Client: The target is a winged helix-turn-helix transcriptional regulator: MHVDGGLAVLRDHRVDVHEISELKRGVDGISQRMLTVTLRDLERDGILTRTVRSVMPAHVSYELTSMGRALRVATAPLLEWSIAHLSHIGAARAAYDARSAAPPV

The starting minibinder is: SKEEIEEQIRKLRRYLKTLTREIDYLKREIAKVEEEGESEESEEKLEELRRKLDNAEVEYVIAVFMMFKLYIKLQQ

Folding the sequences together gives this model.
């Protein structure tokens, strides 16, 4: 069993759309190329693993490594903070802009 | 174009908010099914819910990294 099968899938720049189609469908304008490059970088960095489930039809799945799960945990508080403070940040921006945009008397 | 990059970042942020809600929903559903006790039906439901949760967490990490790559492009 050779690594060539996995490498051939990577060189084809094809990702099993069934496992990742939610992301591409949910974010209009994300290119397939950007998705493919990002997946390759994450695999290369050990954040996720890629598994070929079948060859006909091609079926590939991605799973987080323990380091990838640690990354997910590490980024969750930052995103949660951002969501919780979006309205406050918006209000602060509006107040700042109103002070800066006051018309001359 | 920086304007296209900024638009893509905004779309990814919206998607990350949707993913966060879905992940929270899936965790609550898993907890509900676990409270119902063990049966063949509840084990099949748990397996599907956990698979969906795993997929959503993978997509979350991918989306965050795509957003990081776009922010780096803006600095150039």
């Amino acid at each position: 069993m050779h690594v060539d099968g996995g490498l051939a899938v990577l060189r084809d720049h094809r990702v099993d759309v069934h496992e990742i189609s939610e992301l591409k469908r949910g974010v209009d304008g994300i290119s397939q190329r950007m998705l493919t490059v990002t997946l390759r970088d994450l695999e290369r960095d050990g954040i996720l693993t890629r598994t070929v489930r079948s060859v006909m039809p091609a079926h590939v799945s991605y799973e987080l490594t323990s380091m990838g799960r640690a990354l997910r945990v590490a980024t969750a508080p930052l995103l949660e903070w951002s969501i919780a403070h979006l309205s406050h940040i918006g209000a602060a921006r509006a107040a700042y802009d109103a002070r800066s945009a006051a018309p001359p008397v | 174009s920086k304007e296209e990059i900024e638009e893509q970042i905004r779309k990814l942020r919206r998607y990350l908010k949707t993913l966060t809600r879905e992940i929270d929903y899936l965790k609550r559903e898993i907890a509900k099914v676990e409270e119902e006790g063990e049966s063949e039906e509840s084990e099949e439901k748990l397996e599907e819910l956990r698979r969906k949760l795993d997929n959503a967490e993978v997509e979350y990490v991918i989306a965050v990294f795509m957003m990081f790559k776009l922010y780096i492009k803006l600095q150039q």

Consultant: All structures and outcomes here are computed predictions, not measurements.

Client: What is your verdict on mutating the binder with Gln8Leu, Lys17Val and Val64Phe?

Consultant: Favourable; predicted binding goes up, and this becomes the working design. Leu8 trades a hydrogen bond to the target's Gly29 backbone for packing against Gly29 and Met34. Val17 keeps the contact with target Ile83, and Phe64 reaches target Thr75 where valine had no steady partner. Added nonpolar contact probably helps, though no single mutation can take the credit.

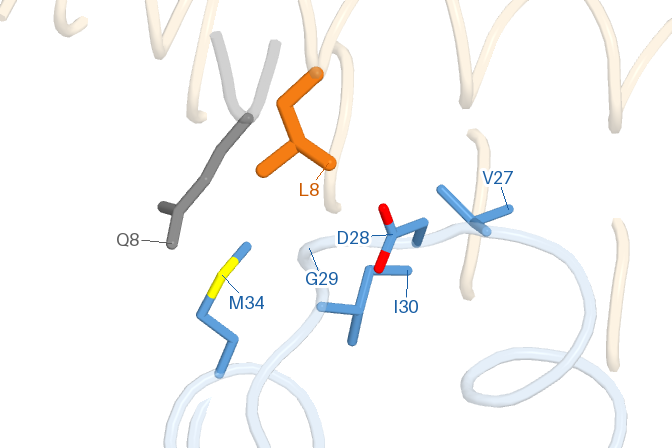
Gln8Leu near target Gly29 and Met34, with the old side chain gray, the new one orange and target residues blue. The close-ups each come from a single predicted structure, whose polar contacts are dashed; the text counts only contacts that most of the models share.

Client: Do Leu8Ile, Arg13Asp and Ile62Phe enhance binding?

Consultant: No, they reduce predicted binding. Ile8 still touches target Met34, but Asp13 loses arginine's contact with target Leu86. Phe62 leaves the target's Leu23 and Leu39 for its His18, Leu48, Tyr62 and Leu64, and the binder shifts. The ring may be too bulky for isoleucine's place.

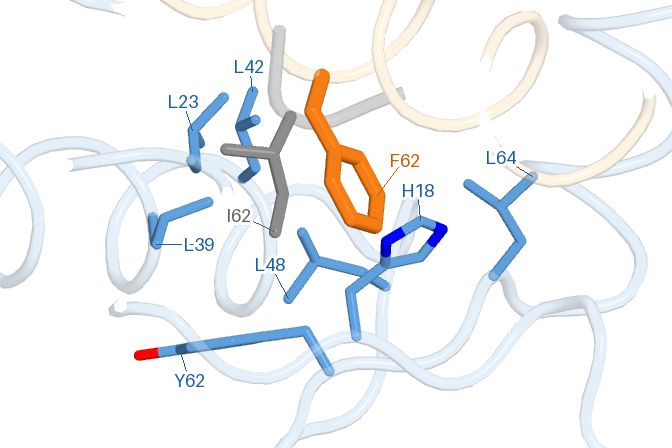
Ile62Phe among target residues including Leu23, Leu39, Leu48 and Tyr62.

Client: How would Leu16Lys, Val61Phe and Met66Gln change engagement with the target?

Consultant: They greatly weaken predicted engagement. In the working design, Leu16 meets target Leu79, Val61 meets target Leu42, Leu64 and Arg72, and Met66 lies among target Leu23, Ile30, Leu35 and Thr38. The candidate cannot be placed reliably, so its contacts are unknown. Adding charge, bulk and polarity at largely nonpolar sites plausibly spoils the fit.

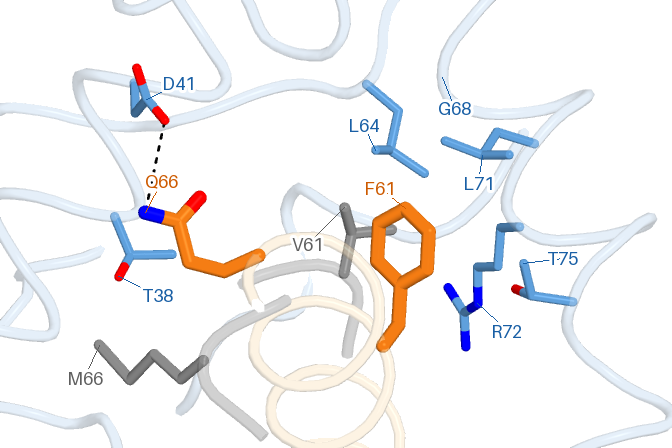
Val61Phe and Met66Gln with target Thr38, Leu64 and Arg72.

Client: How does Leu16Met compare with the working design in affinity?

Consultant: It matches closely in the predictions and is not kept. Methionine rests against target Leu79 as leucine does, so either nonpolar side chain seems to serve.

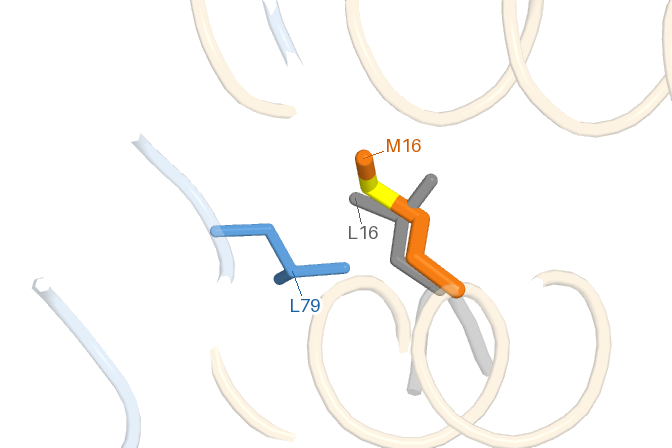
Leu16Met beside target Leu79.

Client: What verdict would you give Lys11His, Val17Arg and Met66Gln?

Consultant: Unfavourable; predicted binding goes down. His11 loses lysine's salt bridge and backbone hydrogen bond to target Asp28, while Arg17 still touches target Ile83. Gln66 contacts the target's Met34 and Thr38 but gives up its Leu23, Ile30 and Leu35. Either the lost charge pair or a polar amide at that hydrophobic patch could be responsible.

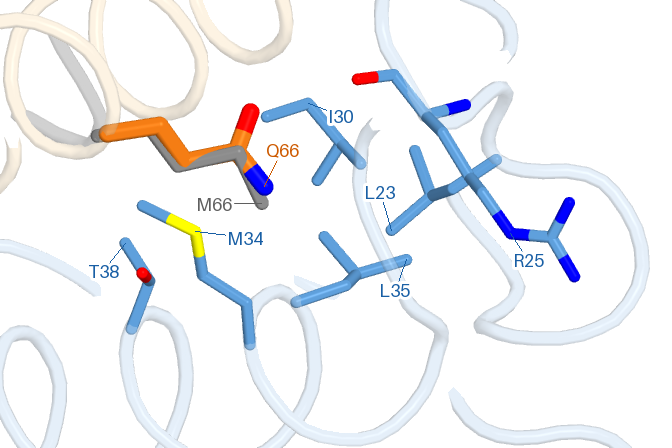
Met66Gln with target Leu23, Ile30, Met34, Leu35 and Thr38.

Client: Does Arg51Lys enhance binding?

Consultant: No, predicted binding is essentially unaltered, and arginine stays. Lysine loses the salt bridge to target Glu19, which suggests that this pair contributes little.

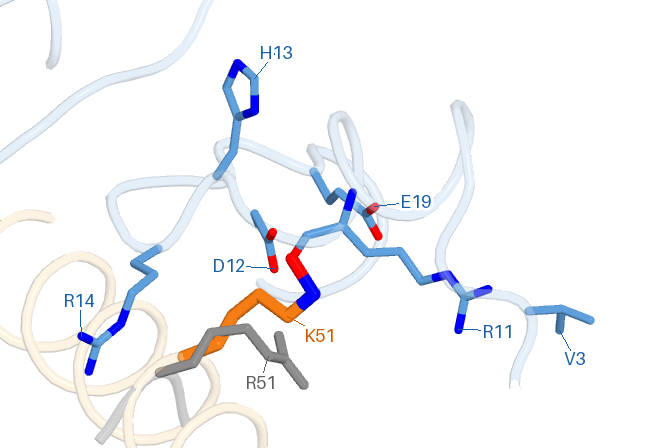
Arg51Lys near target Arg11 and Glu19.

Client: How would Glu47Asp change engagement?

Consultant: It leaves modelled engagement about the same. Neither acid makes steady contact with the target from this spot on the second helix, and glutamate stays.

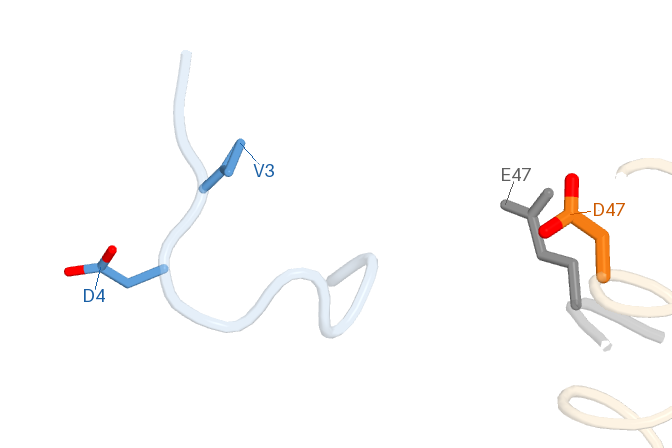
Glu47Asp with target Val3 and Asp4.

Client: How does the candidate with Lys11Arg, Glu57Phe and Ala63Met compare in affinity?

Consultant: It is predicted to fall short of the working design. Arg11 preserves the interactions with target Asp28. Phe57 still lies against target Arg72 but cannot form glutamate's salt bridge. Met63 reaches beyond target Leu23 to Ile30, while binder Tyr15 loses its contact with that leucine. Lost charge pairing or crowding at position 63 may explain the drop.

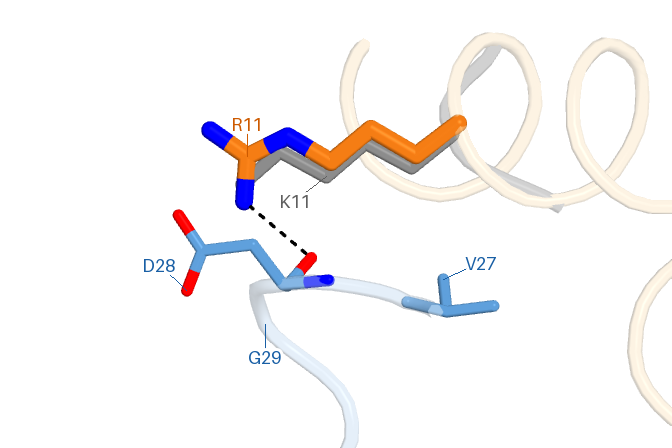
Lys11Arg near target Val27, Asp28 and Gly29, with the old binder laid onto the new pose.

Client: What is your verdict on Glu59Lys?

Consultant: Very favourable; predicted binding rises sharply, and this becomes the working design. Glu59, on the second helix, only grazes the target's Glu19, Ile20, Glu22 and Leu23. Lysine forms a salt bridge with that Glu22 and a hydrogen bond to the Glu19 backbone. The reversal likely turns repulsion at an acidic patch into attraction, outweighing binder Val61's lost contact with target Leu42.

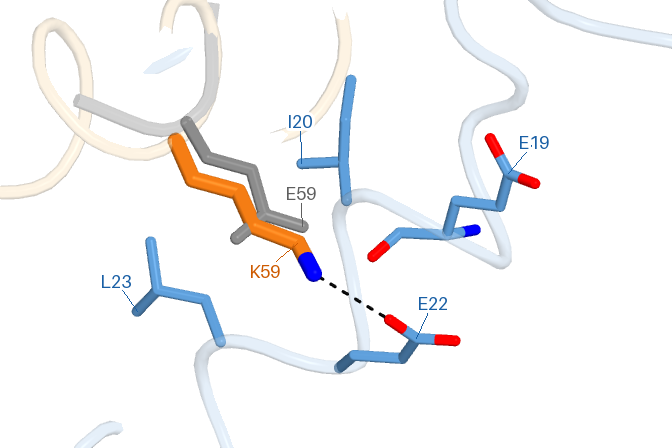
Glu59Lys with target Glu19, Ile20, Glu22 and Leu23.

Client: Do Leu16Ile, Ile62Val and Phe65Val enhance binding?

Consultant: No, computed binding hardly moves, and they are not kept. Ile16 still meets target Leu79. Val62 retains target Leu23 and exchanges Ile20 and Leu39 for Leu42, while Val65 retains target Thr38 and Leu42 but loses Asp41. This part of the interface apparently accepts smaller nonpolar side chains.

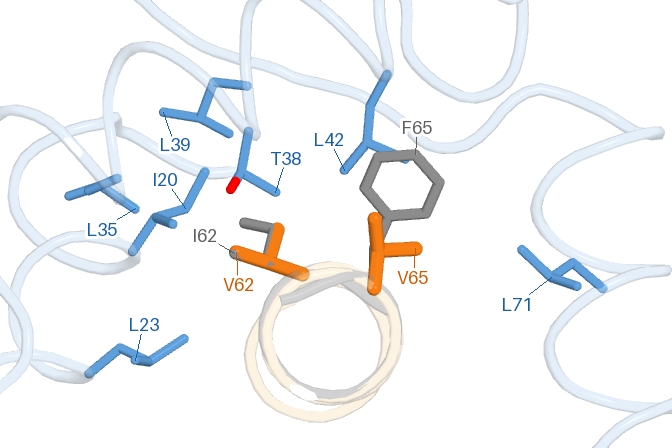
Ile62Val and Phe65Val with target Leu23, Thr38, Leu39 and Leu42.

Client: How would Arg50Phe change engagement?

Consultant: It leaves predicted engagement unchanged. The ring lies against target Arg11 as the binder's arginine does, and a new contact between binder Leu70 and target Met34 brings no evident benefit.

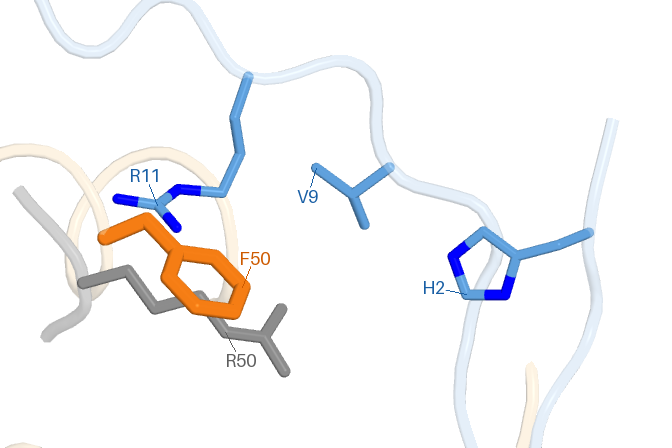
Arg50Phe near target His2, Val9 and Arg11.

Client: How does Arg50Asn compare with the working design?

Consultant: It matches closely in predicted affinity, so Arg50 stays. Asparagine also touches target Arg11, suggesting that this contact needs neither a particular size nor a positive charge.

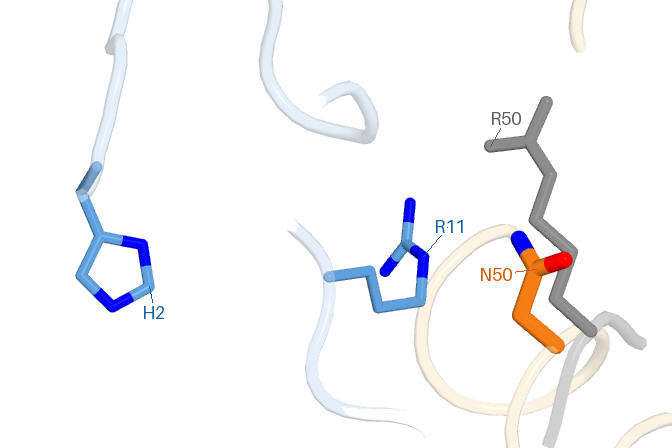
Arg50Asn near target His2 and Arg11.

Client: What verdict would you give Leu8Thr, Arg50Asp and Tyr60Asp?

Consultant: Unfavourable; expected binding goes down. Thr8 only brushes the target loop around Gly29 and loses Met34, and Asp50 scarcely reaches target Arg11. Asp60 gains a salt bridge to target Arg72 but gives up tyrosine's packing against the target's Arg72, Thr75 and Leu79, along with its hydrogen bond to Thr75. The new charge pair apparently cannot repay the combined losses.

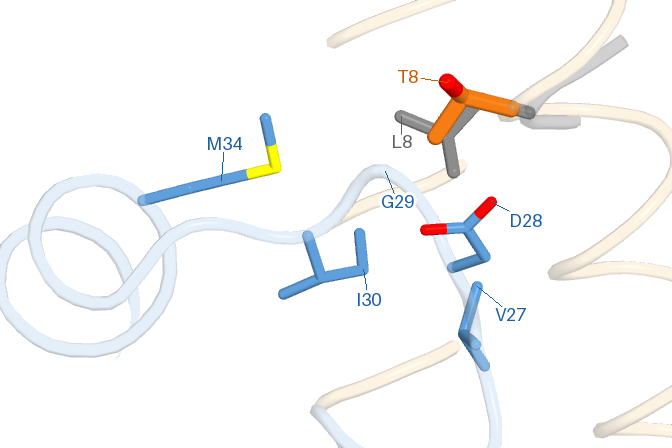
Leu8Thr with target Val27, Gly29, Ile30 and Met34.

Client: Does Arg51Asn enhance binding?

Consultant: No, modelled binding is unaltered, and Arg51 stays. A hydrogen bond to target Arg11 replaces the salt bridge to target Glu19. As with lysine here, that bridge looks dispensable.

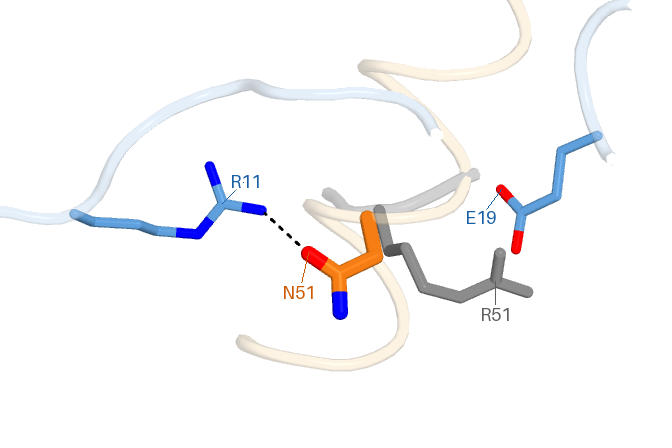
Arg51Asn with target Arg11 and Glu19.

Client: How would Ala63Arg change engagement?

Consultant: It weakens predicted engagement severely. Alanine only just reaches target Leu23, whereas arginine hydrogen-bonds to that backbone and presses against target Val27. Meanwhile, binder Tyr15, Asn55 and Val58 lose interactions with target Leu23, Glu19 and Ile20, respectively. A long, charged side chain probably disturbs a close fit, consistent with the decline in the candidate containing Met63.

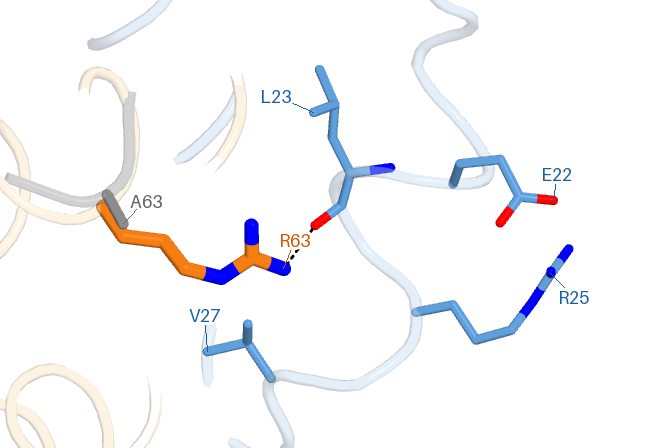
Ala63Arg with target Glu22, Leu23, Arg25 and Val27.

Client: How does Tyr15Leu compare in affinity?

Consultant: It is predicted to be level with the working design, which keeps tyrosine. On the first helix, Leu15 holds on to target Val27 but loses Leu23 and Gly26, so the ring's wider reach seems unnecessary.

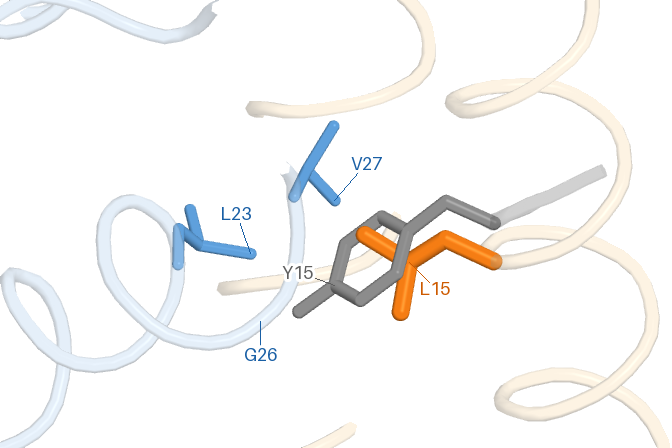
Tyr15Leu beside target Leu23, Gly26 and Val27.

Client: What is your verdict on Asn55Asp?

Consultant: Neutral; predicted binding is flat, and asparagine stays. Aspartate still touches target Val15, but loses the hydrogen bond to target Glu19 and puts negative charge near both Glu19 and Glu22. The contacts do not explain why this is tolerated.

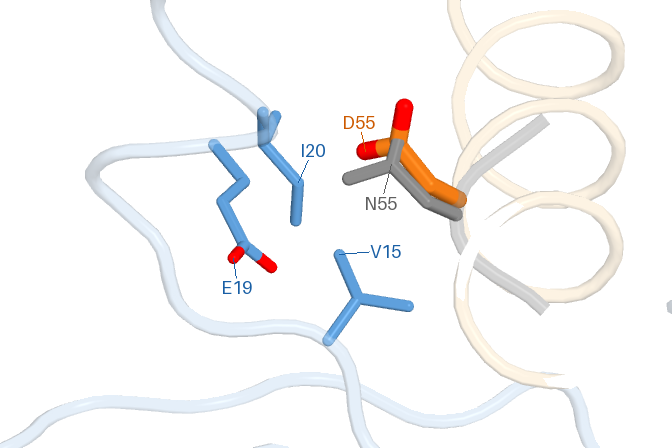
Asn55Asp with target Val15, Glu19 and Ile20.

Client: Do Tyr15Glu, Arg50Phe and Phe65Tyr enhance binding?

Consultant: No, predicted binding is about the same, and they are not kept. Glu15 still touches target Leu23 and Val27, and Phe50 touches target Arg11. Tyr65 preserves the ring's packing and adds a hydrogen bond to target Asp45, while binder Asn55 and Lys59 lose theirs to target Glu19. The gains and losses may cancel.

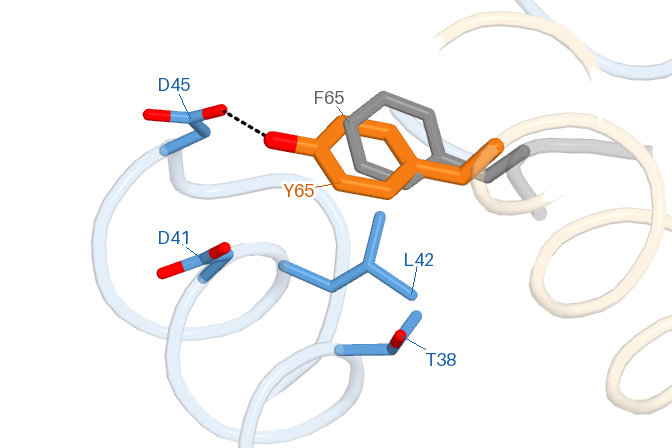
Phe65Tyr with target Thr38, Asp41, Leu42 and Asp45.

Client: Which design is best overall?

Consultant: The one carrying Gln8Leu, Lys17Val, Glu59Lys and Val64Phe, predicted to bind far better than the start: SKEEIEELIRKLRRYLVTLTREIDYLKREIAKVEEEGESEESEEKLEELRRKLDNAEVKYVIAFFMMFKLYIKLQQ

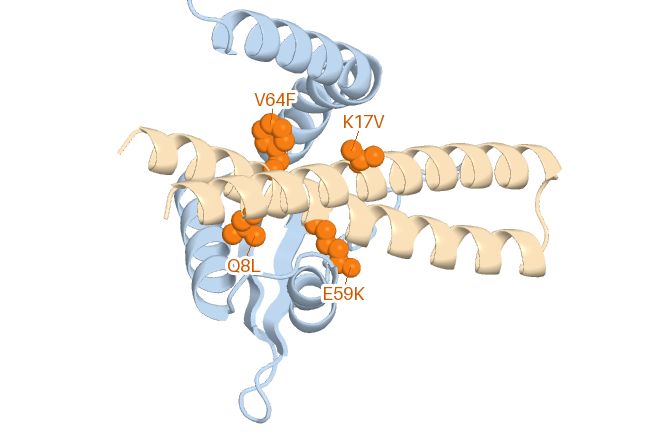
The final complex, with the target pale blue, the binder pale orange and side chains that differ from the start as orange spheres.

Client: What does this target want from a binder?

Consultant: The predictions most clearly favour lysine over glutamate at binder position 59, facing target Glu19 and Glu22, and a small residue at 63, beside target Leu23.

Around these, they favour a nonpolar face: Val61 against target Leu64, Ile62 and Met66 around target Leu23, and Leu8 by target Ile30 and Met34. Binder Leu16, Val17, Tyr60 and Phe64 cover the target helix from Arg72 to Ile83, and a positive residue at 11 pairs with target Asp28. These preferences are less certain because they rest mostly on combined mutations. Binder positions 15, 47, 50, 51, 55 and 65 tolerate some variation.

The predictions argue against bulk at 63 and, more tentatively, against large rings at 61 or 62 and against trading the packing at 8, 16, 60 or 66 for polar groups. An added hydrogen bond or salt bridge is not expected to help if it costs the surrounding fit.